# A helical minibinder on a response regulator receiver

We start with a 79-residue minibinder that lays two helices against a response regulator receiver protein from Thermaceae.

The target sequence: MRKSLQQSRGCILLVDDEQAHRHFLERGLRYEGYQVRLAAEGQEGLELALIHPPDLILLDIMMPGMNGFAVARALHEAGLRVPIVFISASDEPETCEEARLMGVPLLVKPVNLDDLLGQIAQTLHVRFPVSPR

The starting binder: PSLQELEKALRDELEQLYEYKPWLLKMEKIWLKEARKRGKPEKLERFFKQEKPDLEEDIEDVKELIEEVVELIKEEERQ

Structure prediction before any mutation:
């Protein structure tokens, strides 16, 4: 495994139960200078986020057991204020509406890397705004 | 972890890389077609150009590590 660089653009927790998709996103993010932590299950993702809060969470909605909506609600109830971006296998209106009501952006699988990186940068920019003149 | 646990972890990783490779090639075809249709293929083209040889290197690196761990296990068992 290649070592990550000492400097990074931030730490992302990726929670995705589909191994190949998870690996693809990890590789794309690491090439762009992010450090990435991985969870294959919602409960694992929740625990990692609480112990070592990342700068952003990429969170798959459709997972067996604890789904992504449940993870997001648990993080909110625990007081964690880390931005979340949902990833969904489906663009069904009910799924999209629930993400909208939570105020969380959603990307539909298979996730285009350009769209993902753009969403991450936008979400992190809101968290770390540049000073106005 | 024991050497036996390390060997198993490496073999699991190798299996995951072998599952990833055909998935990556399939997604390359699908996503580059869509990105070219949108007129913005360059970032995806760069990703696949870099990732495909890196994946082959990762596969070979893990295979070499497995060979090294297996030899260490044989050394330990002789003692």
């Amino acid at each position: 495994m290649r070592k990550s660089l000492q400097q990074s653009r931030g730490c992302i927790l990726l929670v995705d139960d589909e191994q190949a998709h998870r690996h693809f996103l990890e590789r794309g993010l690491r090439y762009e200078g992010y450090q990435v932590r991985l969870a294959a299950e919602g409960q694992e993702g929740l625990e990692l986020a609480l112990i070592h809060p990342p700068d952003l969470i990429l969170l798959d909605i459709m997972m067996p057991g604890m789904n992504g909506f449940a993870v997001a609600r648990a993080l909110h109830e625990a007081g964690l204020r880390v931005p979340i971006v949902f990833i969904s296998a489906s663009d069904e209106p009910e799924t999209c509406e629930e993400a909208r009501l939570m105020g969380v952006p959603l990307l539909v699988k298979p996730v285009n890397l350009d769209d993902l990186l753009g969403q991450i940068a936008q979400t992190l920019h809101v968290r770390f705004p540049v000073s106005p003149r | 972890p024991s050497l036996q646990e390390l060997e198993k972890a490496l073999r699991d990783e190798l299996e995951q890389l072998y599952e990833y490779k055909p998935w990556l090639l399939k997604m390359e075809k699908i996503w580059l077609k869509e990105a070219r249709k949108r007129g913005k293929p360059e970032k995806l083209e760069r990703f696949f150009k870099q990732e495909k040889p890196d994946l082959e290197e990762d596969i070979e690196d893990v295979k070499e590590l497995i060979e090294e761990v297996v030899e260490l296990i044989k050394e330990e068992e002789r003692q």

Every structure and every change in binding here comes from a computer model assessing predicted interfaces, so none of it is measured.

The binder covers a target helix running through Q19, F24, R27 and Y31, along with the neighboring stretch from P110 to D115. From the binder's first helix, Q16, Y20 and W23 meet the early turns of that target helix, W31 reaches the loop at P110 and V111, and R38 pairs with the target's D115. From its second helix, F47 sits among hydrophobic and aromatic groups, while E51 and D54 face the target's R27.

Each variant is made from the best design so far, which we call the parent, and compared with it. Swaps always name binder residues.

## The two ends of the target helix

We begin with E51→D, which is predicted to bind far worse. The glutamate lies against the target's R27 and Y31, forming a salt bridge with the arginine and a hydrogen bond with the tyrosine. Aspartate keeps the charge but is one carbon shorter, so reach may be the problem. The model cannot place this variant reliably, which leaves that an inference.

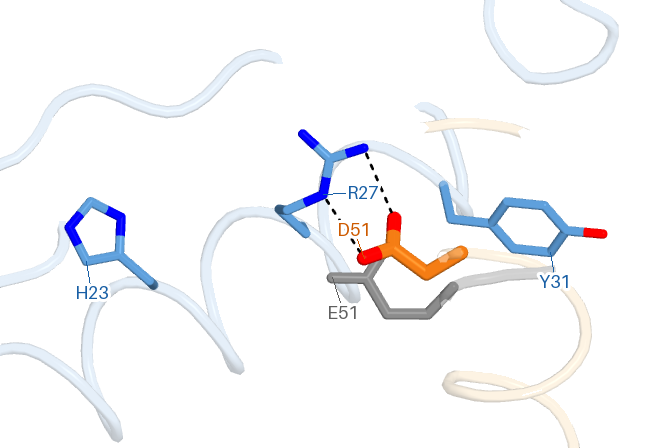
E51→D near the target's H23, R27 and Y31, with the old side chain in gray, the new one in orange and target residues in blue. These views use one predicted model apiece and draw its polar contacts as dashes; the description keeps to bonds found in a majority of the models.

One position back, Q50→I ranks lower. Glutamine rests on the target's Y31, and a rigid, branched isoleucine may fit that ring less comfortably. Again, there is no trustworthy pose to check.

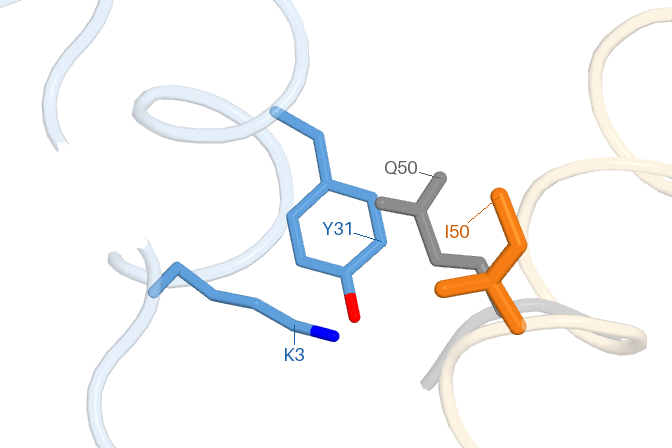
Q50→I with the target's K3 and Y31.

On the first helix, Q16→F is favored by the calculation. Glutamine touches only the target's Q19, whereas phenylalanine also covers A20 and H23. A flat, nonpolar ring plausibly buries this surface better. Farther along, the binder's W31 picks up the target's N112. This variant becomes the parent.

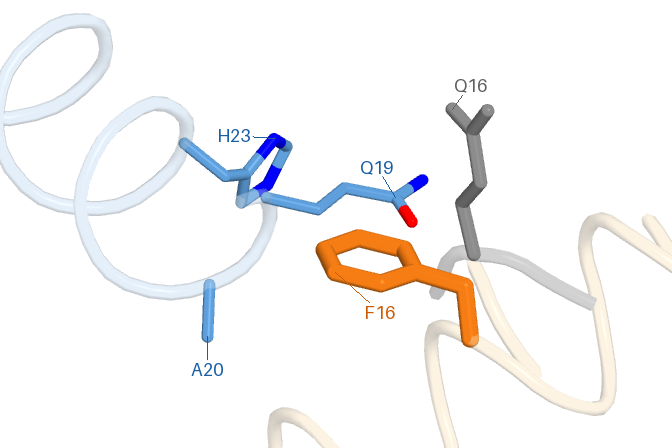
Q16→F beside the target's Q19, A20 and H23.

## The central pocket and its flanks

With F47→P, the design is far less likely to bind, by the model, and has no dependable pose. The phenylalanine fills a pocket formed by the target's F24, R27, G28, Y31 and L113. Proline removes the ring and, lacking a backbone NH, probably disturbs the helix too.

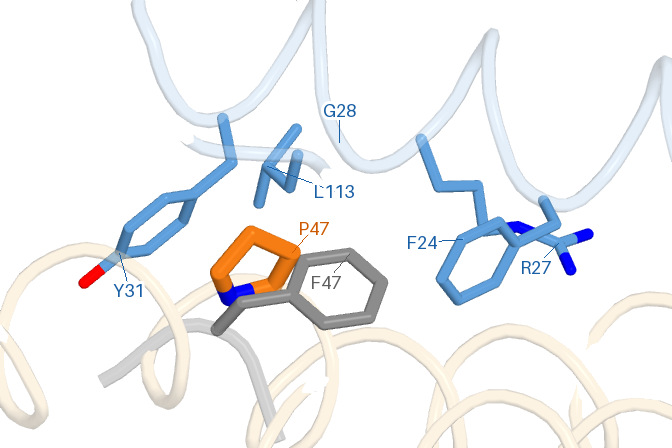
F47→P amid the target's F24, R27, G28, Y31 and L113.

Back at position 16, F16→E ranks lower. Glutamate retains the target's Q19 but gives up A20 and H23, much like the original glutamine. That supports the idea that coverage by the ring matters.

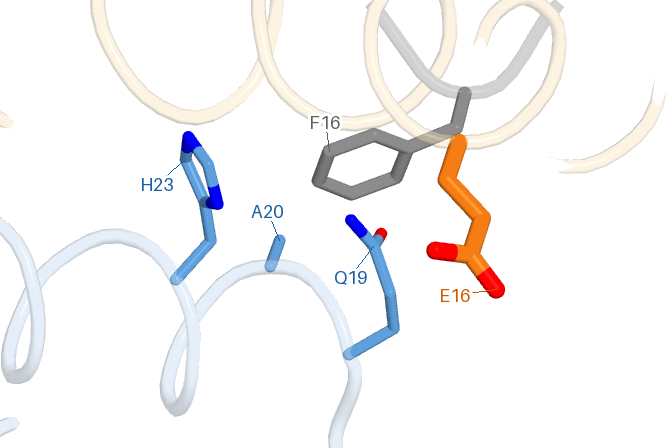
F16→E next to the target's Q19, A20 and H23.

F47→Y adds just a hydroxyl, and it is predicted to bind worse. The tyrosine hydrogen-bonds to the target's backbone at F24 and G28, but no longer packs against R27 or Y31. The binder's E51 and D54 also lose their hydrogen bonds to Y31. The new bonds seem to come at the expense of the surrounding fit.

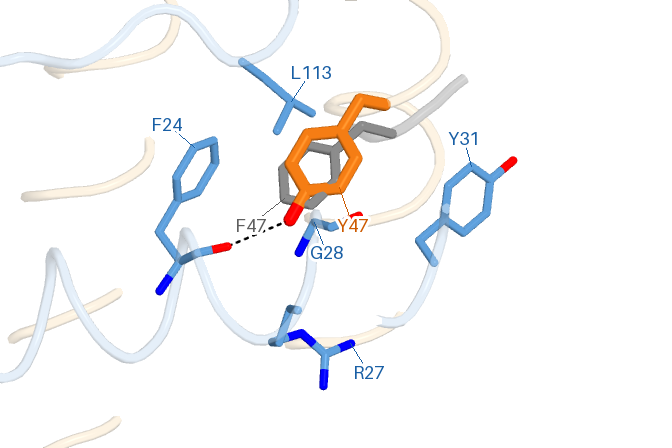
F47→Y with the target's F24, R27, G28, Y31 and L113.

The calculation also disfavors F47→Q. Of the pocket residues, glutamine keeps only the target's F24. The binder's F48 and E51 come into contact with F24 as well, but E51 loses its hydrogen bond to Y31. A slim, polar side chain apparently cannot stand in for the ring.

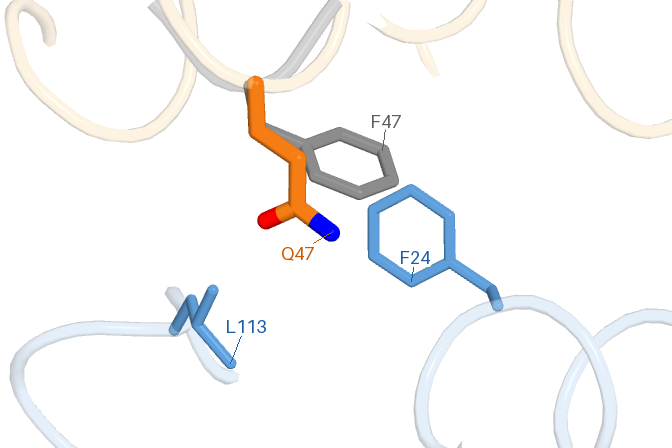
F47→Q near the target's F24 and L113, with the old binder overlaid on the new pose.

Next is F47→V, which ranks far lower. Valine is hydrophobic, yet it too reaches only the target's F24. Other contacts disappear as well: the binder's M27, W31 and K43 leave the target's P110, N112 and L117, respectively. The pocket seems to need size and shape as well as a nonpolar surface.

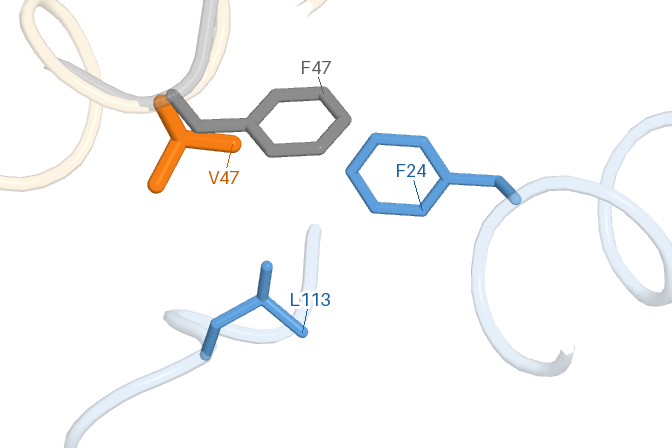
F47→V near the target's F24 and L113, with the old binder overlaid on the new pose.

## Facing the target's arginine

Reversing a charge with E51→R gives a design predicted to bind far worse. No reliable pose emerges, but a positive side chain in place of R27's salt-bridge partner would be expected to repel that target arginine.

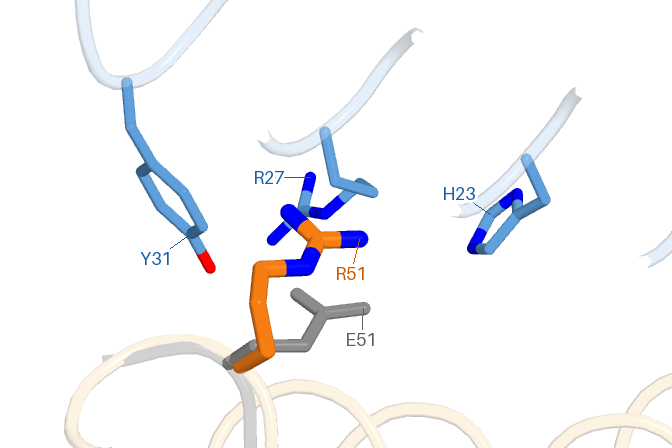
E51→R by the target's H23, R27 and Y31, with the variant superimposed on the earlier design's pose.

E51→D returns, now on the parent carrying F16, and once more ranks far lower, with an uncertain placement. Taken together, the swaps here suggest that both glutamate's charge and its length matter.

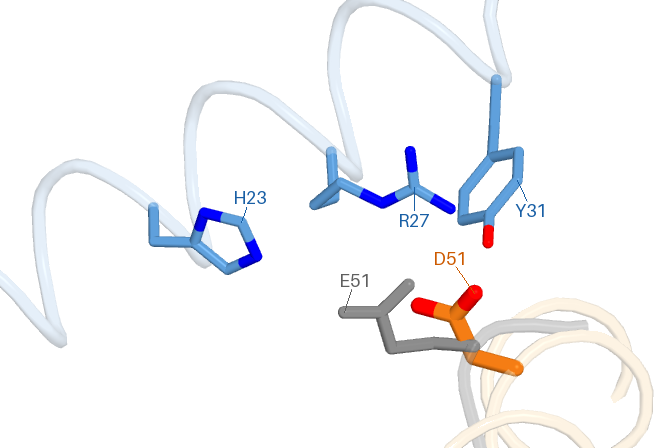
E51→D by the target's H23, R27 and Y31, with the variant superimposed on the earlier design's pose.

## From the helix face to the loop

W23→Y makes binding more likely, by the model. Tyrosine touches the same target residues as tryptophan, A20, H21 and F24, so the visible changes lie elsewhere. The binder's M27 gains F24, and its W31 trades P110 for L113 and a hydrogen bond to the V111 backbone. Meanwhile, the binder's K43 and F47 lose L117 and L113, respectively. The smaller ring may let the helix settle differently. We carry Y23 forward.

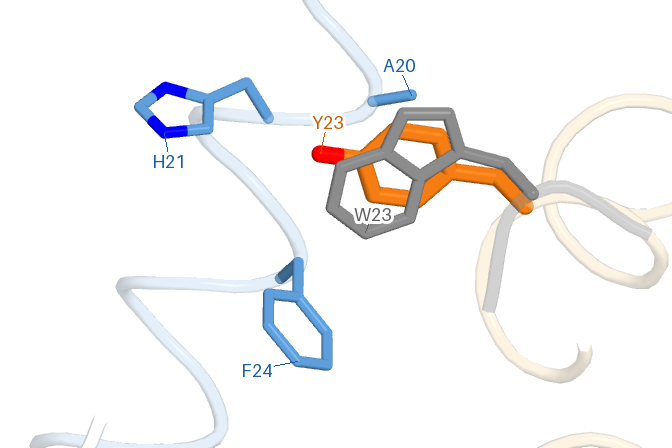
W23→Y against the target's A20, H21 and F24.

D12→E leaves the ranking about where it was. Neither acid makes a lasting contact with the target, so the extra carbon presumably has little to affect. The parent keeps D12.

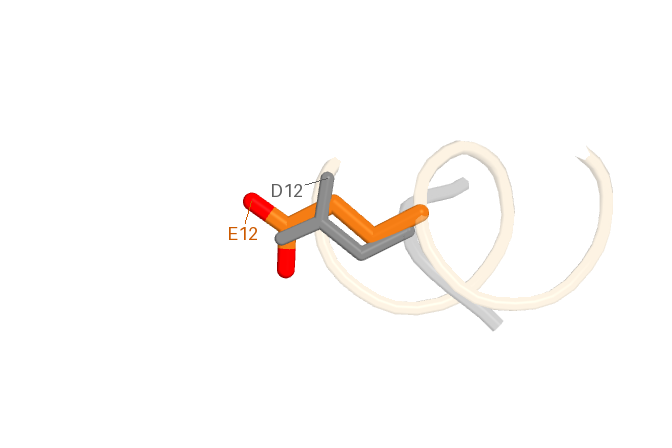
D12→E, with no target residue close enough to draw.

D54→W is disfavored by the calculation. Aspartate forms a salt bridge with the target's R27, whereas tryptophan only packs against it. Aromatic rings can pair well with arginine, but here the opposite charge appears more valuable.

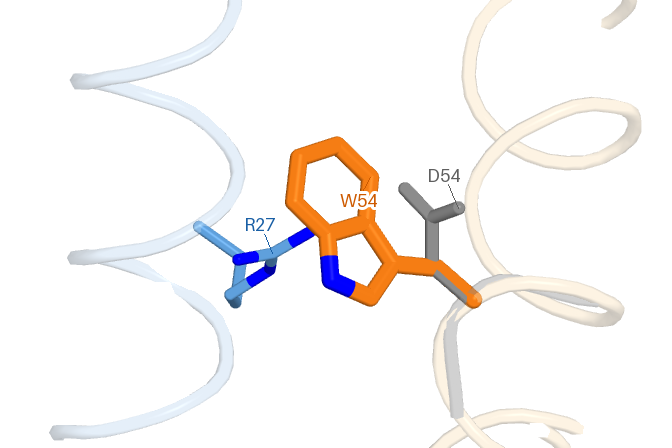
D54→W beside the target's R27.

At the loop, W31→Q is predicted to bind better. Tryptophan packs against the target's F24, V111, N112 and L113 and hydrogen-bonds to the V111 backbone. Glutamine keeps that bond and the packing on F24 and N112, and adds a backbone hydrogen bond to L113. Its amide can both donate and accept, which likely suits exposed loop backbone. The binder's F47 also regains L113, although K43 stops packing on the target's E32. This is our new parent.

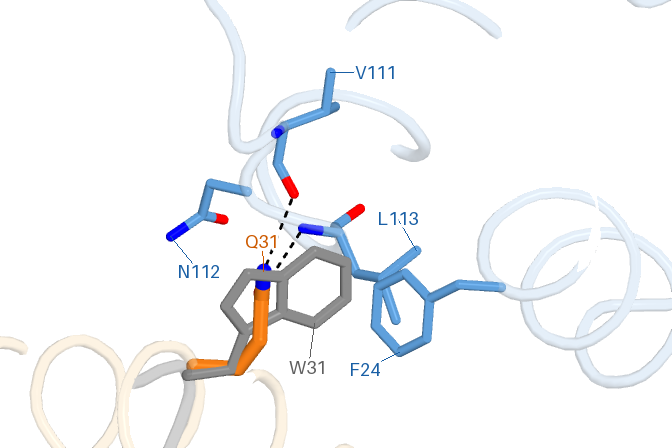
W31→Q with the target's F24, V111, N112 and L113.

## The pocket and the rim

On this parent, F47→V is far less likely to bind, by the model, and cannot be placed with confidence. The phenylalanine now packs against the target's R27, G28, Y31 and L113, and valine is presumably still too small to span them.

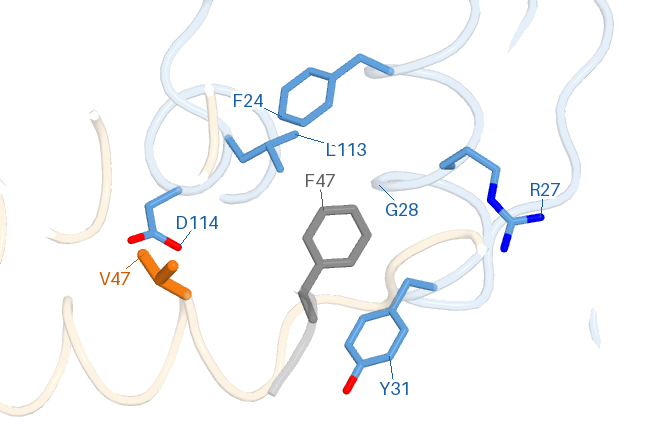
F47→V among the target's F24, R27, G28, Y31, L113 and D114, with the variant superimposed on the earlier design's pose.

A35→H ranks lower. Alanine just grazes the target's D114, and histidine finds no steady partner. The contacts do not explain the drop, though losing a good helix former could contribute.

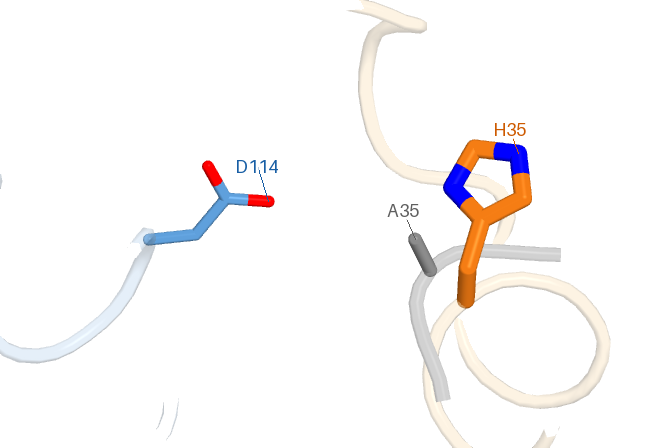
A35→H near the target's D114.

The calculation disfavors F16→Y. Tyrosine still packs on the target's Q19 and H23 and gains a hydrogen bond to H23, but it loses A20. The binder's F47 regains F24, too. As with glutamine and glutamate here, missing A20 goes with a poorer result, which suggests that covering this small nonpolar residue matters.

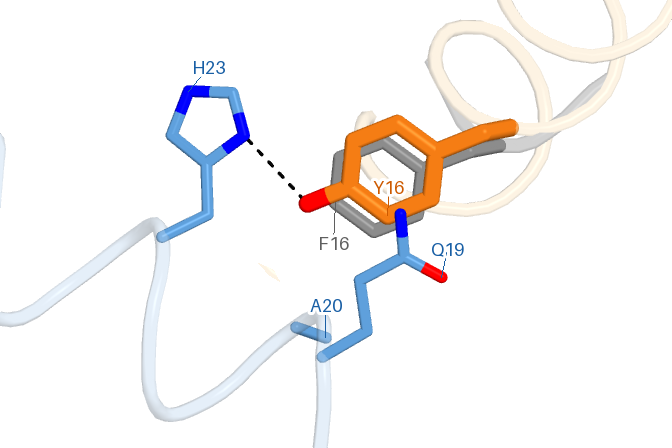
F16→Y beside the target's Q19, A20 and H23.

With R46→K, predicted binding is essentially unchanged. Both side chains are positive and only brush the target's Y31, so the parent stays as it is.

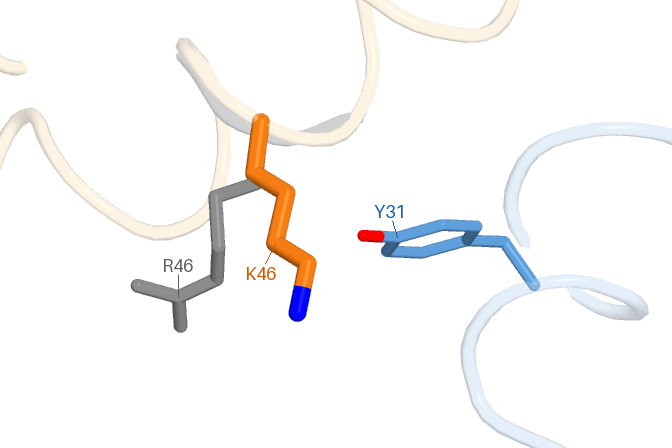
R46→K near the target's Y31.

## What the target asks of a binder

The best design carries Q16→F/W23→Y/W31→Q. It ranks far higher than the start, and its interface is predicted with confidence.

Its sequence: PSLQELEKALRDELEFLYEYKPYLLKMEKIQLKEARKRGKPEKLERFFKQEKPDLEEDIEDVKELIEEVVELIKEEERQ

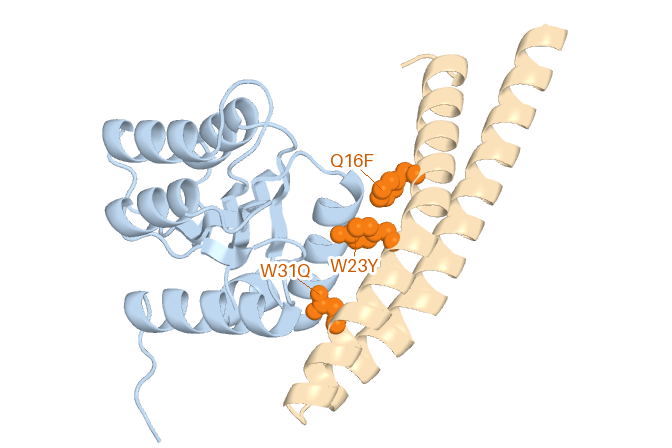
The whole final complex, with the target in pale blue, the binder in pale orange and the side chains that differ from the start as orange spheres.

The predictions favor a nonpolar core along the target helix. Binder position 47 needs a large, flat side chain against the target's R27, G28, Y31 and L113, and phenylalanine outranks every replacement tried. Position 16 also prefers phenylalanine, covering Q19, A20 and H23, while position 23 prefers tyrosine to tryptophan. The binder's Y20, L24, M27 and F48 help surround the target's F24, though their individual roles are untested.

Around that core, the model favors well-matched polar groups: glutamate at 51 and aspartate at 54 for the target's R27, glutamine at 31 for the loop backbone, and glutamine over isoleucine at 50. The binder's R38 and K43 add salt bridges to the target's D115 and E32, also untested. Positions 12 and 46 tolerate conservative swaps.

The calculations argue against shrinking F47, shortening E51, removing either acid facing the target's R27, or putting histidine at 35. They also caution against adding a hydroxyl to F16 or F47, where a new hydrogen bond comes with lost packing and worse predicted binding.